Nanobody variants against a Clostridium phage related transcriptional regulator

The site on this phage related transcriptional regulator from Clostridium posed a problem of mixed chemistry. Its helices presented isoleucine and valine side chains alongside a lysine and an aspartate, with polar loop residues at the margins. A binder had to cover the hydrophobic surface without paying too much for stripping water from the charged and polar groups.

Target sequence: MLGENLKRIRKNKRMSTRELARECNMCNSIISNIESGKSKNPTIDTVKKLAKALNVSIDELVEL

Starting nanobody (VHH): EVQLVESGGGLVQPGGSLRLSCAASGFTIYDYFMSWVRQAPGKGLEWVAVILKGTNIKDYVDSVKGRFTISRDNAKKSLYLQMNSLRAEDTAVYYCARIKGGGDKDETLPFDVRGQGTLVTVSS

This is the structural model for those sequences.
Amino acid sequence: MLGENLKRIRKNKRMSTRELARECNMCNSIISNIESGKSKNPTIDTVKKLAKALNVSIDELVEL
Amino acid sequence: EVQLVESGGGLVQPGGSLRLSCAASGFTIYDYFMSWVRQAPGKGLEWVAVILKGTNIKDYVDSVKGRFTISRDNAKKSLYLQMNSLRAEDTAVYYCARIKGGGDKDETLPFDVRGQGTLVTVSS
């Protein structure tokens, strides 16, 4: 799931949610809401920014 | 056997609407990036829309944004393309496609399964 994958990949890269949000130029709450599952379907642009900042493919972020 | 079957094409006037359907069999549609692609007469294949596996996240080619909506019904094993405000340049054979990997919106997305296509003609 996107939220679980995002959290796992972020932690593997040793990044806080605040650091990732800064890298993506977005509010920390956007990251937190995705990771918790409160935001299940963010925009494609948000997903692209996250993938770029974490240096992973969109396929990896949405891996089942 | 993995199969995709498109339907819903036809002749429509400019400004009209059509809903394309794609019946999938032999696999779980939610587990794959699913796409609509089209081929206008005498042209190459153009990516139109994608819905990301495991999500309801969607993307479209710029020329159809705001007019077309891709959707998926997992219980019915079906993919849909709602086409509104149709234009002459939307005339094409539309194909439903399962994407094997990569999962981005680039024209080079590798298809591993594609349907036979359904013809959409937009003409006054």
């Amino acid at each position: 799931m996107l939220g679980e994958n995002l959290k796992r990949i972020r932690k593997n890269k040793r990044m806080s949610t605040r650091e990732l949000a800064r890298e993506c130029n977005m509010c920390n709450s956007i990251i937190s809401n995705i990771e918790s599952g409160k935001s299940k379907n963010p925009t494609i642009d948000t997903v692209k920014k996250l993938a770029k900042a974490l240096n992973v493919s969109i396929d990896e972020l949405v891996e089942l | 056997e993995v199969q995709l079957v498109e339907s819903g094409g036809g002749l429509v006037q400019p400004g009209g609407s059509l809903r394309l359907s794609c019946a999938a069999s032999g696999f779980t549609i939610y587990d794959y990036f699913m796409s609509w692609v089209r081929q206008a007469p005498g042209k190459g294949l153009e990516w139109v829309a994608v819905i990301l596996k495991g999500t309801n996240i969607k993307d479209y080619v710029d020329s159809v944004k705001g007019r077309f909506t891709i959707s998926r019904d997992n219980a019915k094993k079906s993919l849909y393309l709602q086409m509104n405000s149709l234009r002459a340049e939307d005339t094409a054979v539309y194909y439903c496609a399962r994407i094997k990997g990569g999962g981005d919106k680039d024209e080079t997305l590798p298809f591993d399964v594609r349907g036979q296509g359904t013809l959409v003609t937009v003409s006054s």

All structures and binding outcomes here were predicted from modeled complexes, not measured. Residues are numbered sequentially along each chain, without an antibody scheme, and both chains have a D59. Each mutant was made from and compared with the parent sequence, meaning the best design up to that point.

In the starting model, the nanobody's CDR1 laid D31 against target L64 and F33 against target I58 and V62. CDR2 covered target N41, P42, I44 and V62, and formed salt bridges from binder K53 to target D59 and from binder D59 to target K48.

The mutant with L52F and K53N, both in CDR2, was predicted to bind more weakly. Binder L52 had rested on target I44, while K53 had paired with target D59 and leaned on V62. The mutant could not be placed reliably, so its contacts were unknown. A bulkier ring at 52 or a short, neutral amide at 53 could each have been responsible.

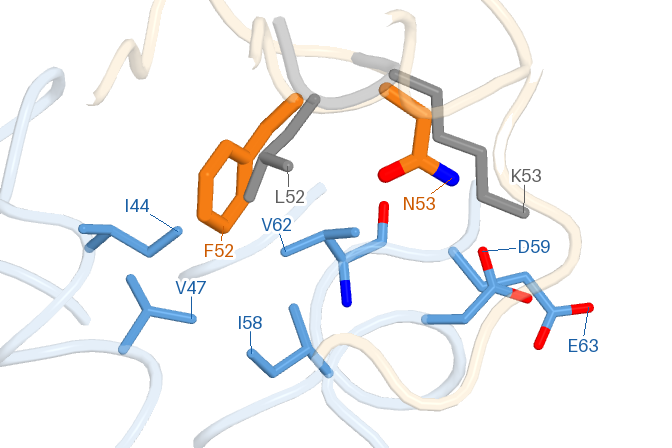
L52F and K53N are shown with target I44, I58, D59 and V62, with old side chains in gray, new ones in orange and target residues in blue. Dashes in these pictures mark polar contacts in a single prediction; the discussion ignores those that don't recur across predictions.

D31N, in CDR1, made the nanobody more likely to bind, by the model, and was carried into the parent sequence. Aspartate and asparagine both lay against target L64, so the contacts did not explain the gain. A neutral amide may have been easier to hold beside a hydrophobic side chain than a carboxylate was.

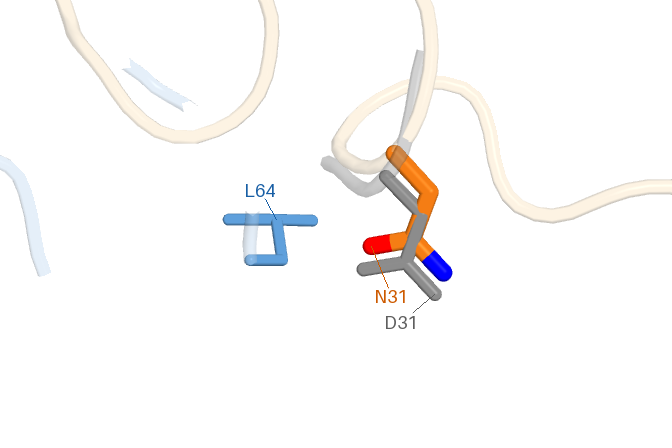
The binder's D31N swap is shown beside target L64.

With K53M and K58W in CDR2, predicted binding was much weaker. Methionine kept roughly the length of K53 but lacked the charge that had paired with target D59, while binder K58 had only grazed target I44. No dependable complex emerged. The missing amine at 53 was a plausible cause, although this mutant could not separate the two swaps.

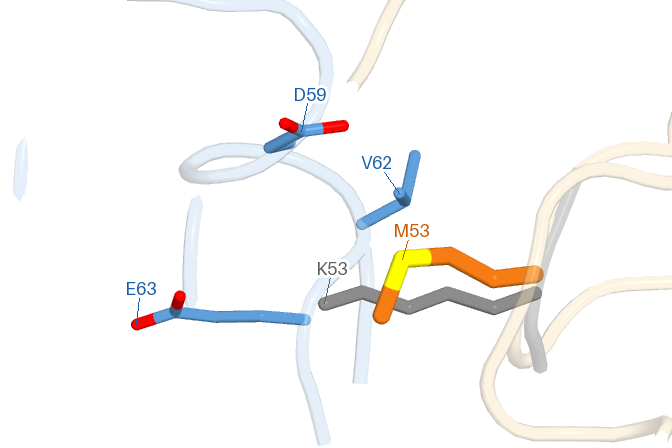
K53M is shown with target D59, V62 and E63.

Combining D59V in CDR2 with G101N in CDR3 left the nanobody far less likely to bind, by the model. Binder D59 had touched target I44 and paired with target K48, whereas G101 had only brushed target D59. The mutant's position on the target was uncertain. Valine could not have kept the salt bridge, and replacing glycine may also have restricted the loop.

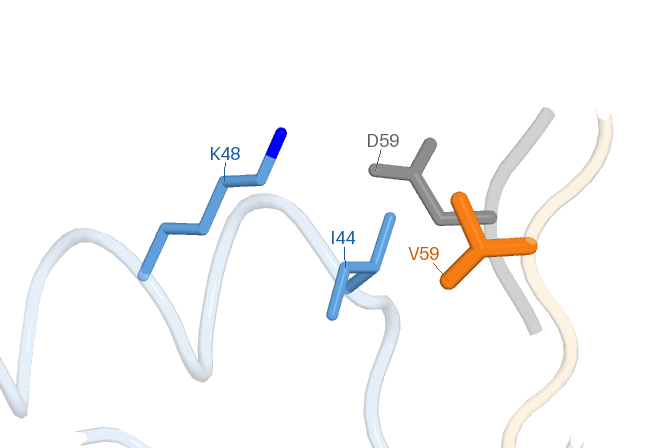
The binder's D59V swap is shown with target I44 and K48.

The CDR2 swaps K53L and D59Q gave a mutant predicted to bind much more weakly. Together they removed the binder's charged partners for target D59 and K48, and the model settled on no convincing arrangement. Leucine can still pack and glutamine can still hydrogen bond, but in combination those abilities appeared to be poor substitutes.

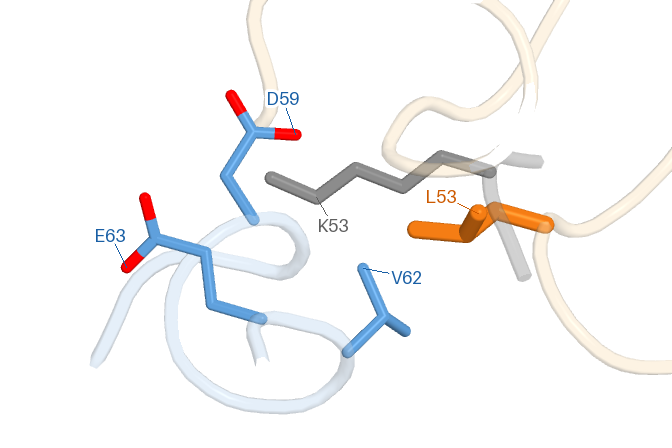
K53L is shown near target D59, V62 and E63.

N56L in CDR2 and G103N in CDR3 left predicted binding about unchanged, and neither was kept. Binder residue 56 retained its backbone hydrogen bond to target N41, and leucine added some packing there. A main-chain bond need not depend on the side chain, which may explain the tolerance. At 103, glycine's faint contact with target S57 and I58 gave way to an asparagine with no lasting partner.

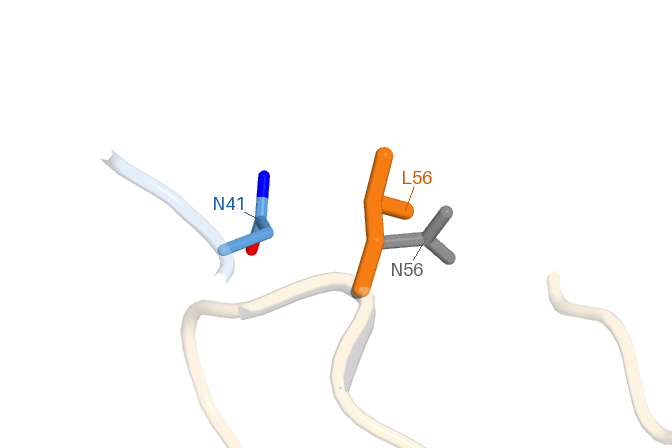
The binder's N56L swap is shown next to target N41.

The mutant carrying F33Y in CDR1 and G102R in CDR3 was about as likely to bind as the parent sequence, by the model, and did not replace it. Binder F33 had covered target I58, D59 and V62. Tyrosine kept the latter two and hydrogen bonded to target D59, but left I58. R102 made a backbone hydrogen bond to that same aspartate, which glycine had only skimmed, yet brought a positive charge near target K48. Gains and costs may have canceled.

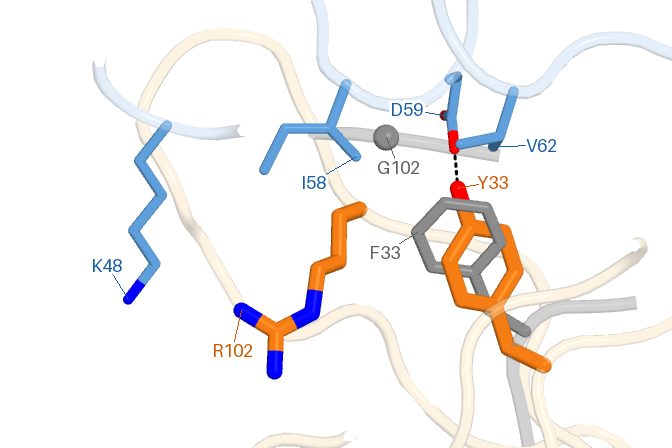
F33Y and G102R are shown with target K48, I58, D59 and V62.

K58W alone was predicted to weaken binding. Lysine and tryptophan at this CDR2 position both made only glancing contact with target I44, so the interface offered no clear reason. The loss was smaller than when K53M had accompanied it, which suggested that the methionine had carried a cost of its own.

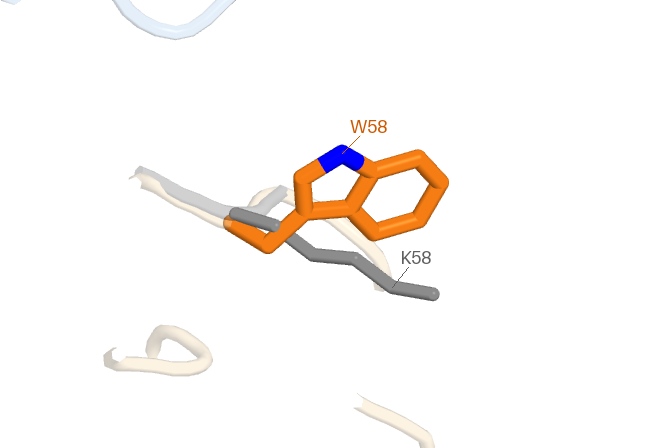
The binder's K58W swap is shown, with no target residue near enough to draw.

With G103Y and F111I in CDR3, the nanobody was predicted to bind more tightly, and both swaps entered the parent sequence. Where glycine had scarcely reached target S57 and I58, tyrosine lay against target K48 and I58. An aromatic ring suits both an isoleucine and the hydrocarbon stem of a lysine. Binder residue 111 had no persistent target contact in either form, so Y103 seemed the likelier contributor, though an indirect effect of I111 remained possible.

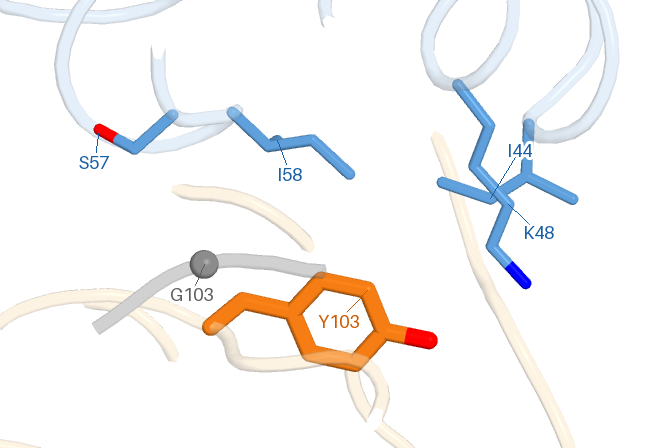
G103Y is shown with target I44, K48, S57 and I58.

Pairing K53R with D59W in CDR2 made binding far less likely, by the model. Arginine kept the salt bridge to target D59 and hydrogen bonded to the backbone of target D59 and V62, in place of lysine's packing on V62. Tryptophan still met target I44 but lost the salt bridge to K48, and binder L52 came away from target I58. The damage looked more attributable to the large, uncharged side chain at 59.

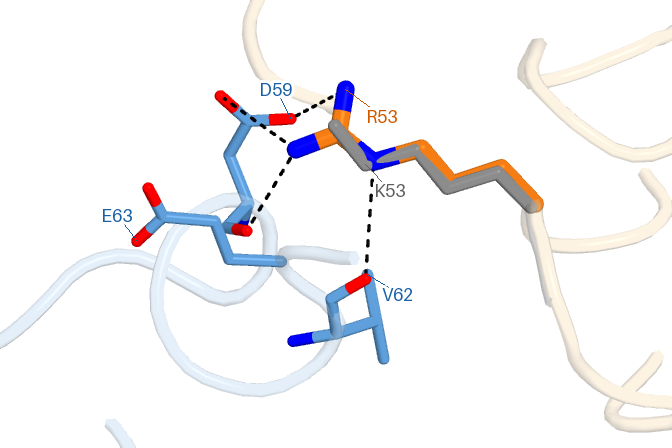
K53R is shown beside target D59, V62 and E63.

The single CDR3 swap Y103D was predicted to bind more weakly. Aspartate found no stable partner where tyrosine had covered target K48 and I58. Binder L52 also lost target I58, and a new contact between binder K105 and target S57 did not make up the difference. With I111 still present, this supported a contribution from the ring, although the added charge could also have hurt.

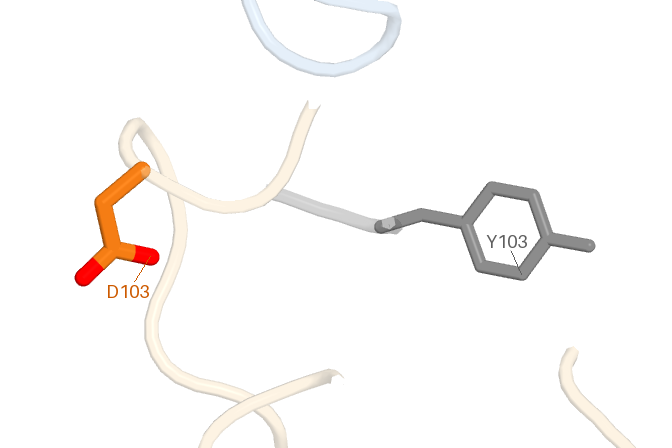
Y103D is shown with the old binder overlaid on the new pose and no target residue within drawing distance.

K53R in CDR2 with D106T in CDR3 gave tighter predicted binding, and this mutant became the parent sequence. Arginine stayed against target V62 and exchanged lysine's salt bridge for hydrogen bonds to the backbone of target D59 and V62. Its broad guanidinium group is well suited to reaching neighboring carbonyls. Binder residue 106 held no regular contact before or after, so the visible change lay at 53, though neither swap was isolated. The result also strengthened the suspicion that D59W had caused the earlier loss.

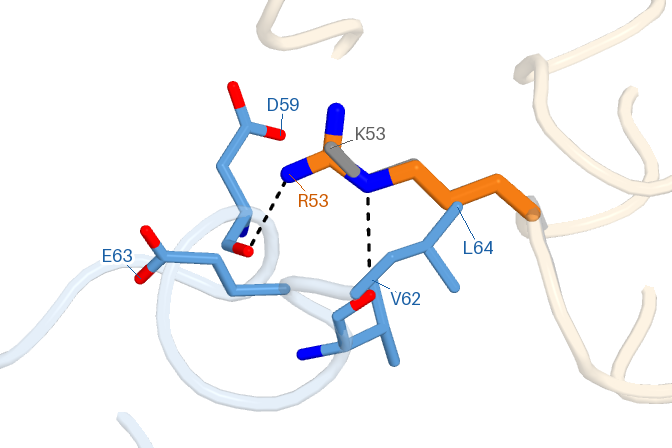
K53R is shown with target D59, V62, E63 and L64.

A nanobody bearing K58A in CDR2 and G102R in CDR3 was less likely to bind, by the model. Binder residue 58 still only brushed target I44, and residue 102 kept a backbone hydrogen bond to target D59, so the contacts left the loss unexplained. Glycine already made that bond in this parent sequence, which perhaps left arginine nothing to add.

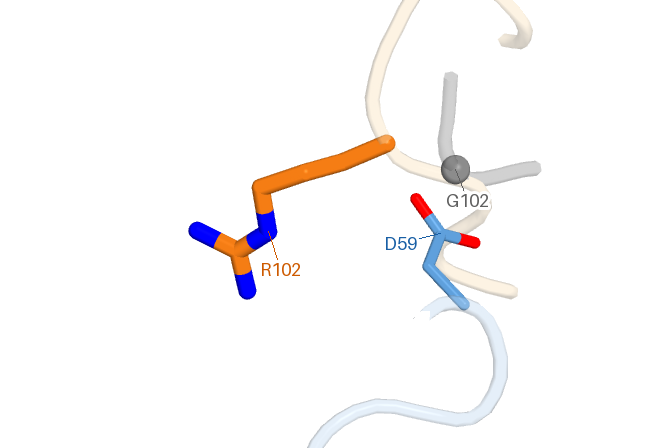
The binder's G102R swap is shown beside target D59.

Predicted binding weakened with the CDR3 swaps G101K and D104S. Lysine lost glycine's slight contact with target D59, while serine just reached target S57 from a position that had held no steady contact. Binder F33 also lost its packing against target D59. A side chain at 101 may have shifted the loop and its neighbors, but D104S could not be excluded.

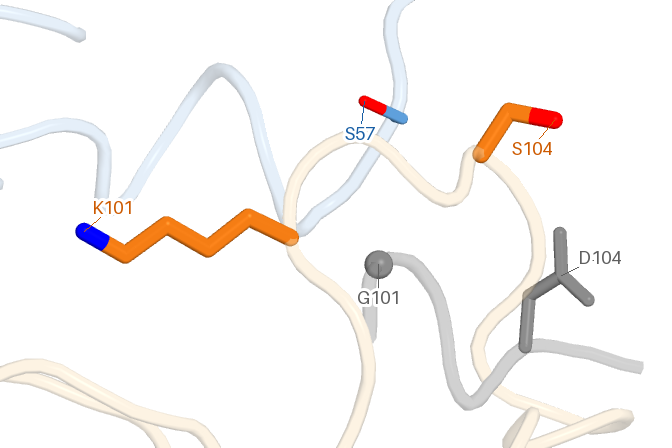
D104S and G101K are shown near target S57, with the old binder overlaid on the new pose.

The mutant with I57M in CDR2 and G101R in CDR3 was predicted to bind far more weakly. Binder I57 had nestled among target N41, P42, I44 and V47, and G101 had sat at the fringe of target D59. The model gave no trustworthy placement afterward. Flexible methionine may have fitted less well than branched isoleucine, and glycine 101 had again been replaced, so either swap could have contributed.

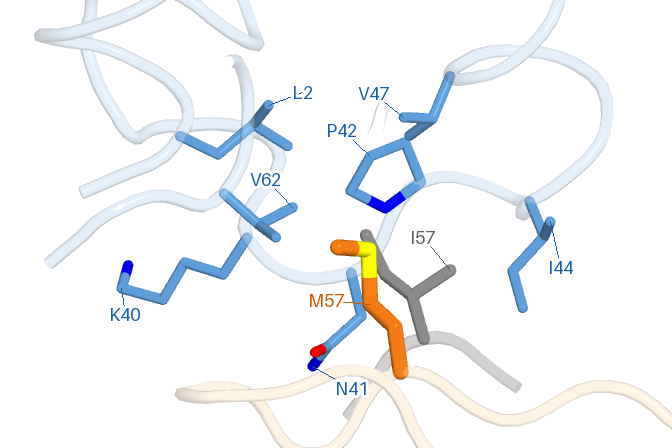
I57M is shown among target residues including N41, P42, I44 and V47.

F33R alone, in CDR1, made the nanobody much less likely to bind, by the model. Phenylalanine had lain across target D59 and V62, whereas arginine formed a salt bridge with that aspartate. Binder Y103 gained a backbone hydrogen bond to target D59, but binder L52 lost target I44, and R53 lost both its packing and its hydrogen bond to target V62. The new polar contacts apparently could not repay the loss of the ring and the disturbance around it.

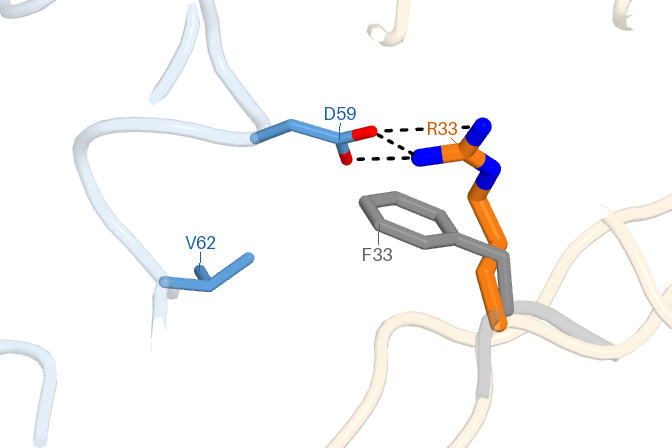
F33R is shown with target D59 and V62.

N31E in CDR1 together with R53S in CDR2 led to weaker predicted binding. Glutamate remained against target L64 but restored a negative charge there. Serine only grazed target V62 and made none of arginine's hydrogen bonds to the target backbone, although binder T55 gained contact with V62. Both the charge at 31 and the short reach at 53 were plausible costs.

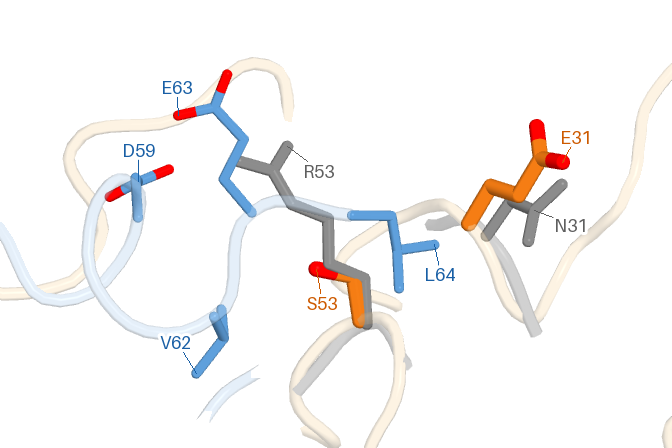
R53S and N31E are shown with target D59, V62, E63 and L64.

The best design in the series carried D31N, K53R, G103Y, D106T and F111I. It was predicted to bind much more tightly than the starting nanobody, and its interface was modeled with confidence.

Final sequence: EVQLVESGGGLVQPGGSLRLSCAASGFTIYNYFMSWVRQAPGKGLEWVAVILRGTNIKDYVDSVKGRFTISRDNAKKSLYLQMNSLRAEDTAVYYCARIKGGYDKTETLPIDVRGQGTLVTVSS

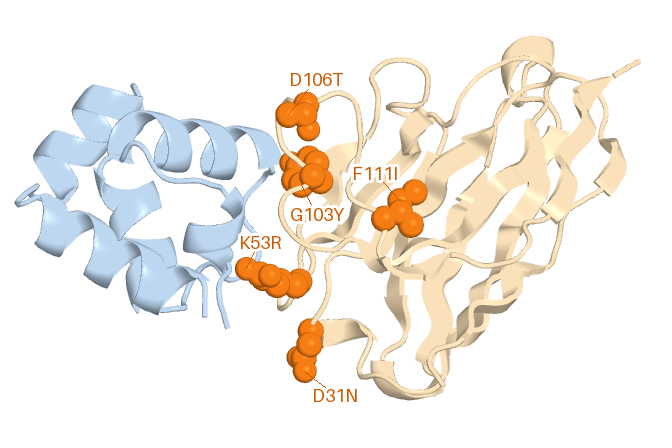
The whole final complex is shown with the target in pale blue, the binder in pale orange and the side chains that differ from the start as orange spheres.

Overall, the predictions favored hydrophobic cover for target I44, V47, I58 and V62, supplied by binder L52 and I57 and by aromatic rings at 33 and 103. Around that core they favored a neutral amide at binder 31 beside target L64, a long, positively charged hydrogen bond donor such as arginine at binder 53, and an aspartate at binder 59 to pair with target K48. Backbone hydrogen bonds from binder 56 to target N41 and from binder 102 to target D59 completed the interface and survived changes of side chain.

The predictions disfavored arginine in place of the ring at binder 33, aspartate in place of the ring at 103, and tryptophan at 58. Every mutant that removed the charge at binder 53 or 59, or replaced binder G101, also fared worse, although those swaps always came paired with another. On this evidence, the model favored keeping those charges and that glycine, and avoiding a new salt bridge gained at the expense of hydrophobic packing.